# Designing a minibinder for an Aeromonas ABC transporter substrate-binding protein

Target sequence: RSAQARMLGPVERLGIPVFYSEPTDFASLATEMRSLGHLLGLTPRADEQARAYLTRLDALAARYGEPKPLSVFYQLWYPPLTSVNNSTWPGQAITLCGGRNIMATTGAAYPQVGLEQVIKANPGLILAGGQDPSVLDHWRQWPMLDAVKHQRLALINADELHRFTPRALNAVEQICEAIEDAHTGQGAD

Starting binder: GIRYIVPLPEFEVPPDEELDDELLEELADLIFEFLDDLYGPVDFEPPSDDLDDELREVLESFNPDPNYVVFALPIINEDGERVILAQEFVKR

Structure prediction before any mutation:
Amino acid sequence: RSAQARMLGPVERLGIPVFYSEPTDFASLATEMRSLGHLLGLTPRADEQARAYLTRLDALAARYGEPKPLSVFYQLWYPPLTSVNNSTWPGQAITLCGGRNIMATTGAAYPQVGLEQVIKANPGLILAGGQDPSVLDHWRQWPMLDAVKHQRLALINADELHRFTPRALNAVEQICEAIEDAHTGQGAD
Amino acid sequence: GIRYIVPLPEFEVPPDEELDDELLEELADLIFEFLDDLYGPVDFEPPSDDLDDELREVLESFNPDPNYVVFALPIINEDGERVILAQEFVKR
Repeated sequence: RSAQARMLGPVERLGIPVFYSEPTDFASLATEMRSLGHLLGLTPRADEQARAYLTRLDALAARYGEPKPLSVFYQLWYPPLTSVNNSTWPGQAITLCGGRNIMATTGAAYPQVGLEQVIKANPGLILAGGQDPSVLDHWRQWPMLDAVKHQRLALINADELHRFTPRALNAVEQICEAIEDAHTGQGAD
Repeated sequence: GIRYIVPLPEFEVPPDEELDDELLEELADLIFEFLDDLYGPVDFEPPSDDLDDELREVLESFNPDPNYVVFALPIINEDGERVILAQEFVKR
């Protein structure tokens, strides 16, 4: 973000507008889609696509948004063990789906986290982004964790979540399904 | 002239060591994939292959950064306006 402004800002002295886009949450993506579409000559299509996106976002929130007593840890990277706070789209997705991100309020968006800290918090669900389920294997060393004990370790297609496009809602839906399954499984125990 | 410069969201894929025609085509494909994800297929005309004075002046006005490369893709939008789509990539 600051690199864009630093590198491109001087071009404004030529009298050519620079339109920076930075959607900060899922709802603001619709505004950014409309704005960019206007610049590209796609206003009617951009309006239609933004409305379709918001309709899907609202439907996910309506279906999955009831708060659940389910704590969630999102593994962004390991090693080192790294998570996300609620300023990030994965953190916001957890909240939208009714879960509670155990790292929600850390000051850093992508905090490094100690394994002992996660074990003490004992999340009911552990999520990781990626294609390789083995990134979650190291958690199985800790069978006392609720997420491990009940096999609530899930992969999410992170590529879709880190792109600022409507495809991110596919990853949101995966997160919502994982949270719903974990919550329902809590009752079945 | 150039109507707008539109910096696109950052892509996390680092480029190769060598900036050749094959890499430039891949970067352009990424930009059009992003636009297709937003709006479906777009029908933008590529600009002429001539480097005019206005485009050169824009490219020369970017602040260099030793850690980043700016890829600038000029297009003609569906209103017939010339727009630069700008994308930053991390240098290795």

All structures and binding changes here are computed predictions, not measurements.

## 1. Tyr4 to Glu, Leu35 to Ala, Leu38 to Met, Tyr39 to Phe

In the starting binder, the first incumbent, strand residue Tyr4 contacts target Pro17, Phe19 and Leu39. On the binder's first helix, Leu35 grazes target Leu40 and Leu38 touches target Thr165. Binder Tyr39 lies against target Met33, Leu36, Gly37, Leu42 and Ala46, with backbone hydrogen bonds to Met33 and Gly37.

Together the mutations are likely very detrimental to binding. No reliable pose emerges. A charge among nonpolar neighbours at position 4 may be costly, but no mutation is isolated.

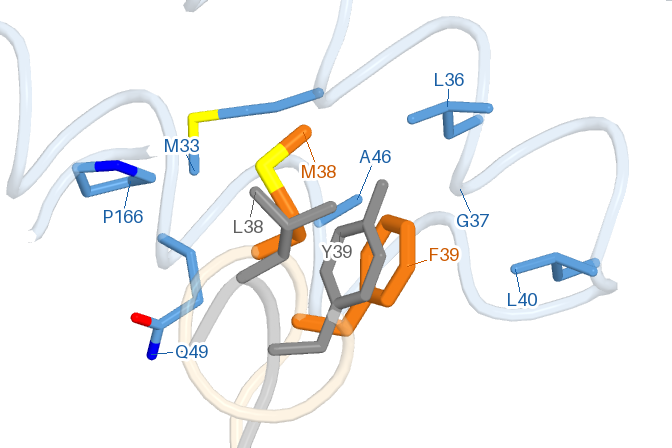
Tyr39 to Phe and Leu38 to Met near target Met33, Leu36 and Pro166, with old side chains gray, new ones orange and target residues blue. Each close-up shows one of several predicted models, with close polar atoms joined by dashes; the description keeps to bonds found in a majority of the models.

## 2. Ile2 to Phe, Val42 to Trp

Both sit in binder loops: Ile2 rests on target Ile16, and Val42 brushes target Leu42 and Arg45.

Per the model, the pair probably impairs recognition of the target. The binder's placement becomes uncertain, perhaps because one or both rings are too bulky.

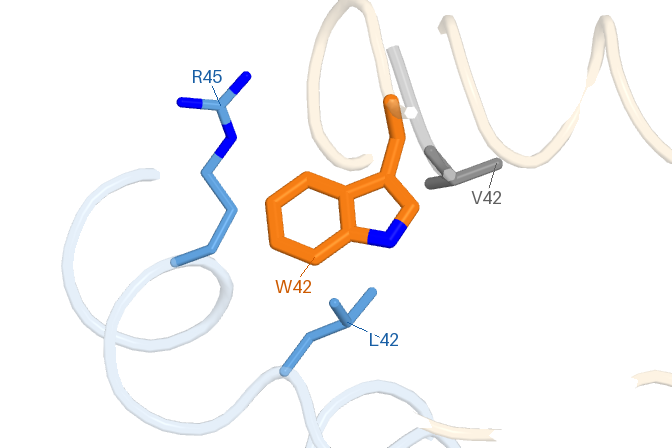
Val42 to Trp beside target Leu42 and Arg45.

## 3. Val6 to Leu, Leu8 to Ile, Leu38 to Phe, Tyr39 to Asp

Binder Val6 contacts target Leu36, and the binder's Leu8 backbone hydrogen-bonds to target Gln4. Binder Leu38 touches target Thr165, while Tyr39 occupies the patch around target Met33.

The result is a large predicted loss of binding relative to the incumbent, with no dependable pose. Carboxylates resist burial, so Asp39 is a plausible, unproven cause.

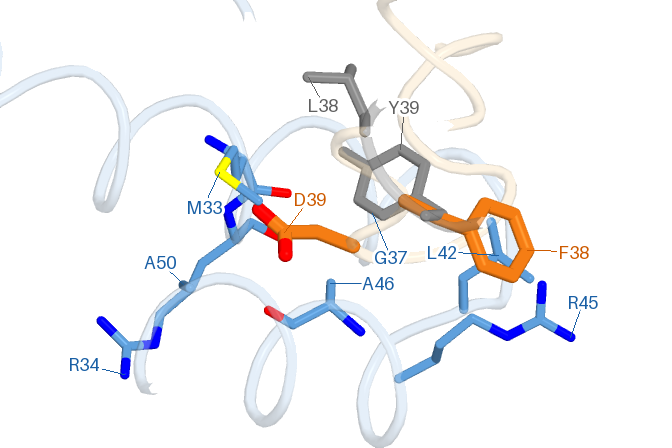
Tyr39 to Asp and Leu38 to Phe, laid onto the earlier pose near target Met33, Leu42 and Arg45.

## 4. Leu38 to Met, Asp65 to Ser

Binder Leu38 touches target Thr165. In a binder loop, Asp65 contacts target Met7 and forms a salt bridge with target Arg6.

The predicted effect on binding is neutral, and the incumbent stays. Met38 additionally reaches target Leu29 and Met33, while Ser65 makes no lasting contact. The changes may cancel, or both may matter little.

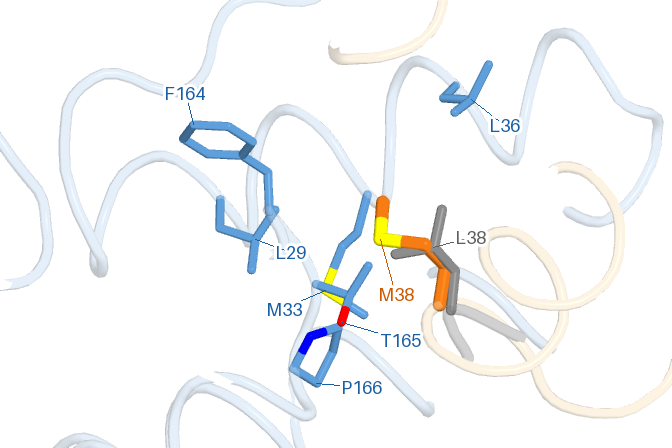
Leu38 to Met among target Leu29, Met33 and Thr165.

## 5. Ile5 to His, Phe34 to Met

Binder Ile5 contacts target Val11 and Ile16, and pairs its backbone with target Pro17 and Phe19. The binder's helical Phe34 rests on target Thr165.

These mutations are likely detrimental to binding. No trustworthy pose results. Polar histidine may suit the nonpolar site poorly, though losing the ring at 34 could also contribute.

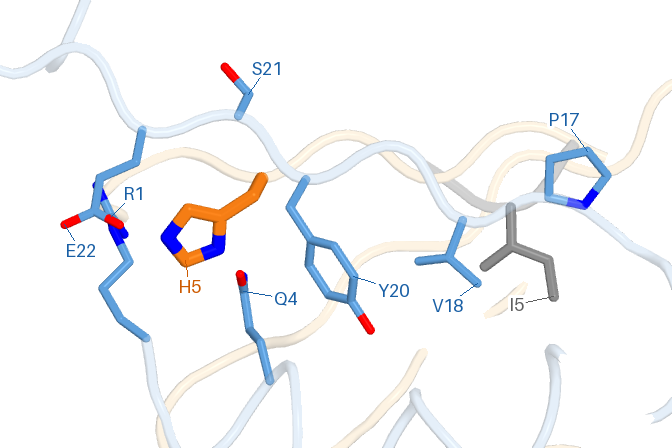
Ile5 to His, laid onto the earlier pose near target Pro17, Val18 and Tyr20.

## 6. Phe34 to Leu, Phe62 to Trp

Binder Phe34 contacts target Thr165, and the binder's loop residue Phe62 contacts target Leu8.

The model suggests weaker recognition. Leu34 only skims the target. Trp62 adds target Val11, but binder Val58, Asn63 and Val70 each lose a contact. The larger ring may displace its neighbours, or position 34 may need an aromatic.

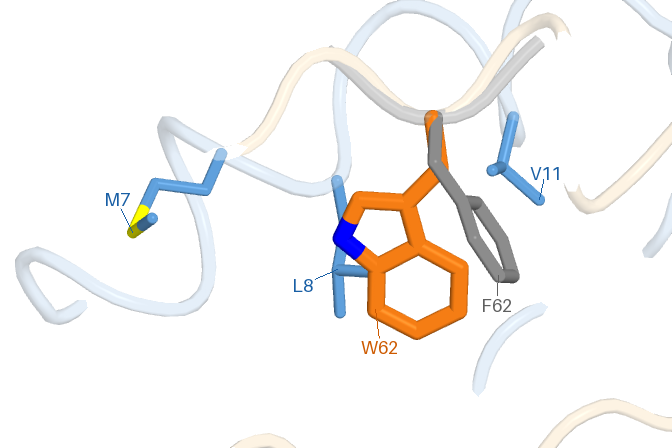
Phe62 to Trp beside target Met7, Leu8 and Val11.

## 7. Arg3 to Lys

Binder Arg3, just before the first strand, scarcely reaches target Ile16 and Pro17.

Predicted binding is on a par with the incumbent, which is retained. Lysine is equally peripheral and keeps the positive charge, probably explaining the indifference.

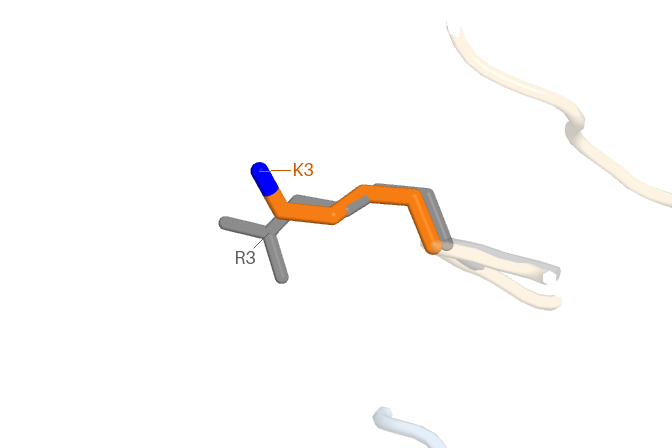
Arg3 to Lys, with no target residue close enough to draw.

## 8. Tyr4 to Val, Ile5 to Val

Binder Tyr4 contacts target Pro17, Phe19 and Leu39. Binder Ile5 touches target Val11 and Ile16 and pairs with the backbone of Pro17 and Phe19.

The predicted effect on binding is an improvement, making this variant the incumbent. The binder strand slips by one residue: Val4 takes over the backbone pairing and touches target Val18, Val5 meets target Leu39, and Val6 hydrogen-bonds to target Phe19. Valine favors strands, so the pair may help the binder extend the target's sheet.

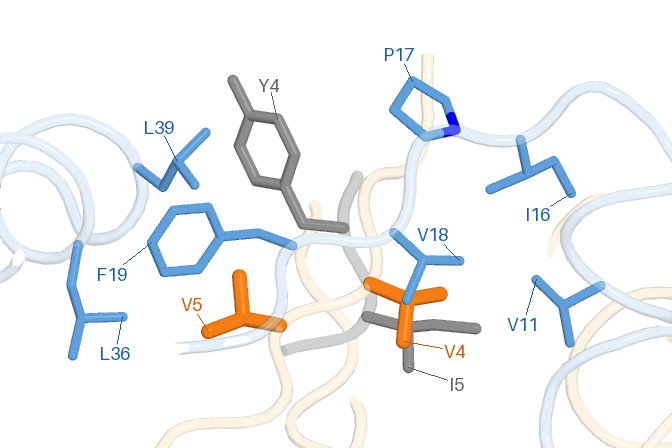
Tyr4 to Val and Ile5 to Val along target Pro17, Val18 and Phe19.

## 9. Ser61 to Trp

Ser61, on the binder's second helix, lies just at the edge of target Pro10, Val11 and Leu14.

The mutation is likely detrimental to binding. Trp61 does settle against target Pro10 and Leu14, while binder Asp65 loses target Met7. These contacts do not clearly explain the decline.

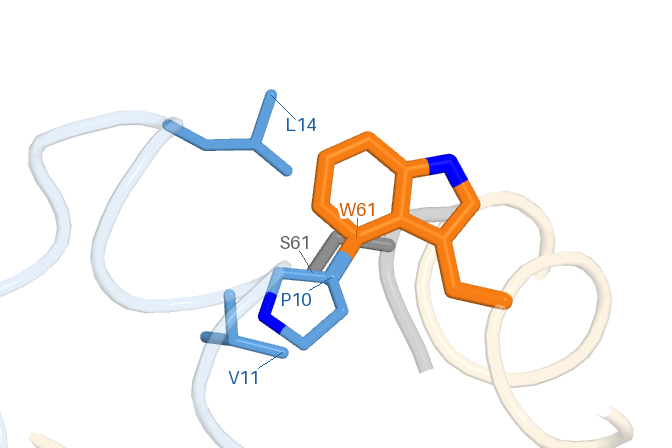
Ser61 to Trp near target Pro10, Val11 and Leu14, with the old binder laid onto the new pose.

## 10. Asn77 to Asp

Asn77, on the binder's second strand, hydrogen-bonds to the backbone of target Leu39 and touches target Leu40.

Per the model, this mutation probably impairs recognition severely. The pose shifts, Asp77 hardly meets the target, and binder Glu78 loses its backbone bond to target Leu40. Asparagine's amide can donate a hydrogen bond to a carbonyl, whereas aspartate cannot, which likely removes an anchor.

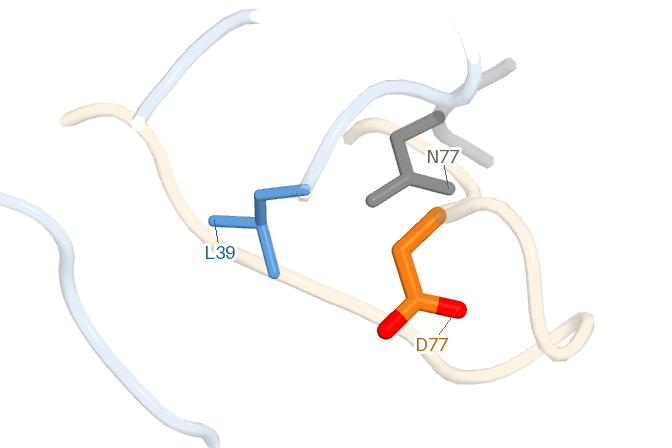
Asn77 to Asp beside target Leu39, with the old binder laid onto the new pose.

## 11. Val4 to Arg

Binder Val4 pairs with the backbone of target Pro17 and Phe19 and contacts target Val18.

The result is a large predicted loss of binding. The binder moves, Arg4 hydrogen-bonds to the backbone of target Phe164 instead, and the strand pairing disappears. A site that accepts tyrosine and valine apparently disfavors charge, consistent with the earlier Glu4 variant.

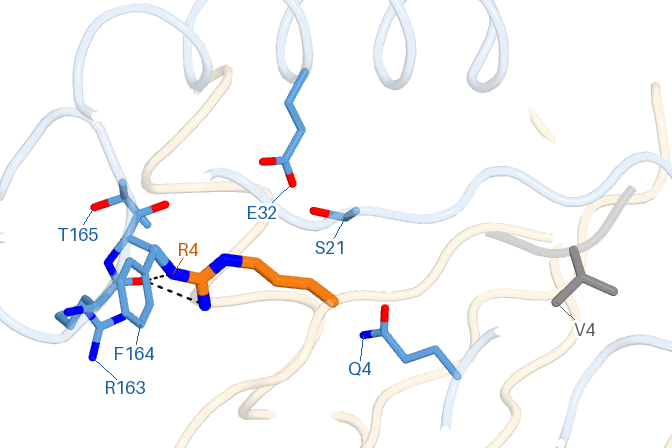
Val4 to Arg near target Arg163, Phe164 and Thr165, with the old binder laid onto the new pose.

## 12. Pro7 to Leu

In the incumbent, Pro7 ends the binder's first strand and only grazes target Ser21.

Predicted binding improves, and this variant becomes the incumbent. Leu7 contacts target Ala5, Leu8 and Tyr20 and forms backbone hydrogen bonds with target Phe19 and Ser21. Binder Val4 gives up its pairing as the strand realigns. Leucine supplies the backbone NH that proline lacks, probably letting the pairing run further.

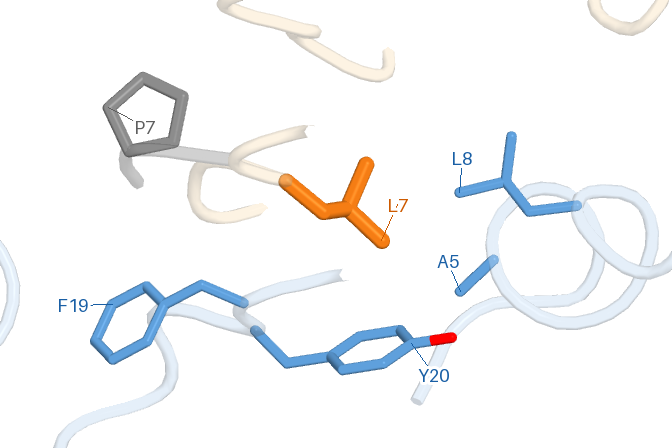
Pro7 to Leu among target Ala5, Leu8, Phe19 and Tyr20, with the old binder laid onto the new pose.

## 13. Glu33 to Arg, Leu35 to Val, Val42 to Ala, Glu57 to Gln

Binder Glu33 has no stable target contact. Binder Leu35 brushes target Leu40, Val42 brushes target Leu42 and Arg45, and Glu57 rests on target Leu14.

The set is likely very detrimental to binding, and no credible pose emerges. Such light contacts explain little. Shrinking Leu35 might unsettle the binder's fold, or Arg33 might repel target arginines.

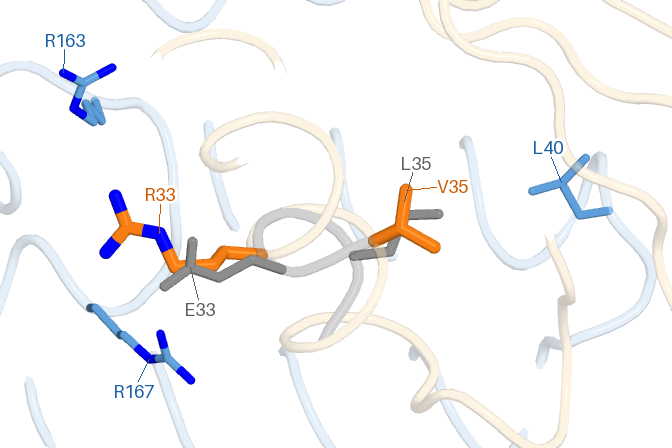
Glu33 to Arg and Leu35 to Val near target Leu40, Arg163 and Arg167.

## 14. Arg3 to Lys, Val6 to Ile, Phe34 to Tyr, Tyr39 to Phe

Binder Arg3 is peripheral, Val6 contacts target Phe19 and Leu36, and Phe34 touches target Thr165. Binder Tyr39 sits in the target's Met33 patch, hydrogen-bonded to its backbone.

The model suggests enhanced recognition, and all four mutations enter the incumbent. Lys3 remains marginal, Ile6 adds target Leu39 and Leu40, and Tyr34 adds target Arg163. Phe39 keeps the same packing without the hydrogen bonds, so the hydroxyl appears dispensable here. Fuller packing may explain the gain, but no single mutation can be credited.

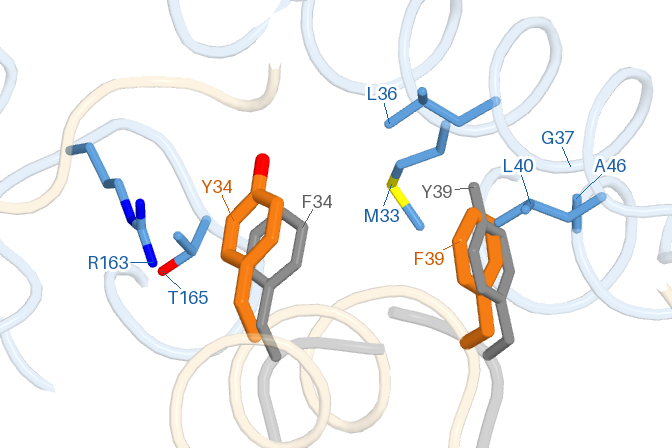
Tyr39 to Phe and Phe34 to Tyr near target Met33, Leu36, Arg163 and Thr165.

## 15. Leu38 to Tyr

Binder Leu38 now rests on target Pro166.

Predicted binding matches that of the incumbent, which stays. Tyr38 also reaches target Leu29, Glu32, Met33, Leu36 and Thr165, but binder Phe39 loses target Met33 and Asp37 loses its bond to the target's Arg167 backbone. The ring seems to gain contacts at its neighbours' expense.

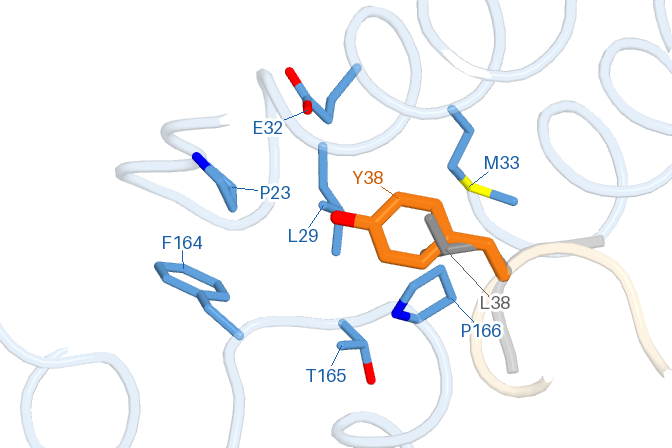
Leu38 to Tyr among target Leu29, Glu32, Met33 and Pro166.

## 16. Ile2 to Leu, Leu7 to Ile, Leu8 to Phe, Phe11 to Leu

Binder Ile2 touches target Ile16. Binder Leu7 contacts target Leu8 and Tyr20 and pairs with Phe19 and Ser21. In the following binder loop, Leu8 grazes target Ser21 and Phe11 grazes target Arg163.

The predicted effect on binding is a large reduction, so the incumbent stands. Leu2 and Leu11 change little, but Ile7 nearly leaves the target, while Phe8 takes over contact with target Tyr20 and pairing with Ser21. The strand appears to slip again, plausibly costing position 7 its seat, though the cause is not isolated.

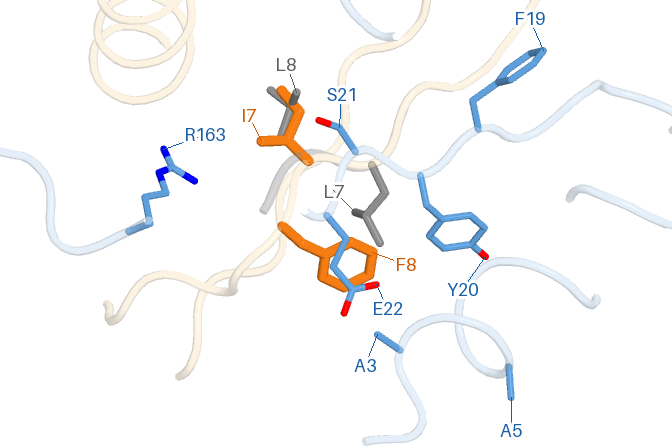
Leu7 to Ile and Leu8 to Phe near target Tyr20, Ser21 and Glu22.

## What the predictions favor

The best design is variant 14, with a confidently modelled interface and predicted binding far better than the start. It carries Arg3 to Lys, Tyr4 to Val, Ile5 to Val, Val6 to Ile, Pro7 to Leu, Phe34 to Tyr and Tyr39 to Phe.

Final binder: GIKVVILLPEFEVPPDEELDDELLEELADLIFEYLDDLFGPVDFEPPSDDLDDELREVLESFNPDPNYVVFALPIINEDGERVILAQEFVKR

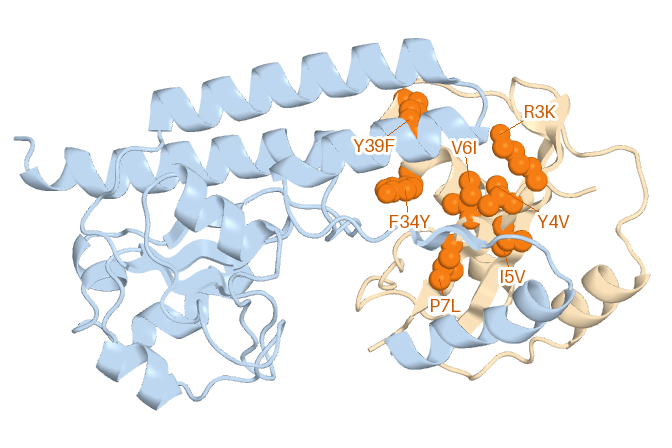
The final complex, with the target pale blue, the binder pale orange and side chains that differ from the start as orange spheres.

The predictions favor a nonpolar binder strand paired with target Pro17 through Ser21: valines at 4 and 5, isoleucine at 6 against target Phe19 and Leu36, and leucine at 7 against target Leu8 and Tyr20. On the binder helix, they favor aromatics at 39, beside target Met33 and Leu36, and at 34, beside target Arg163 and Thr165, although that evidence comes from combined mutations. Binder Asn77 should keep its donor amide for the target's Leu39 backbone.

The predictions argue against charge at binder position 4, proline at 7, tryptophan at 61 and aspartate at 77, and more tentatively against aspartate at 39 or histidine at 5. Positions 3 and 38 tolerate some variety, and extra contacts there or elsewhere do not by themselves promise better predicted binding.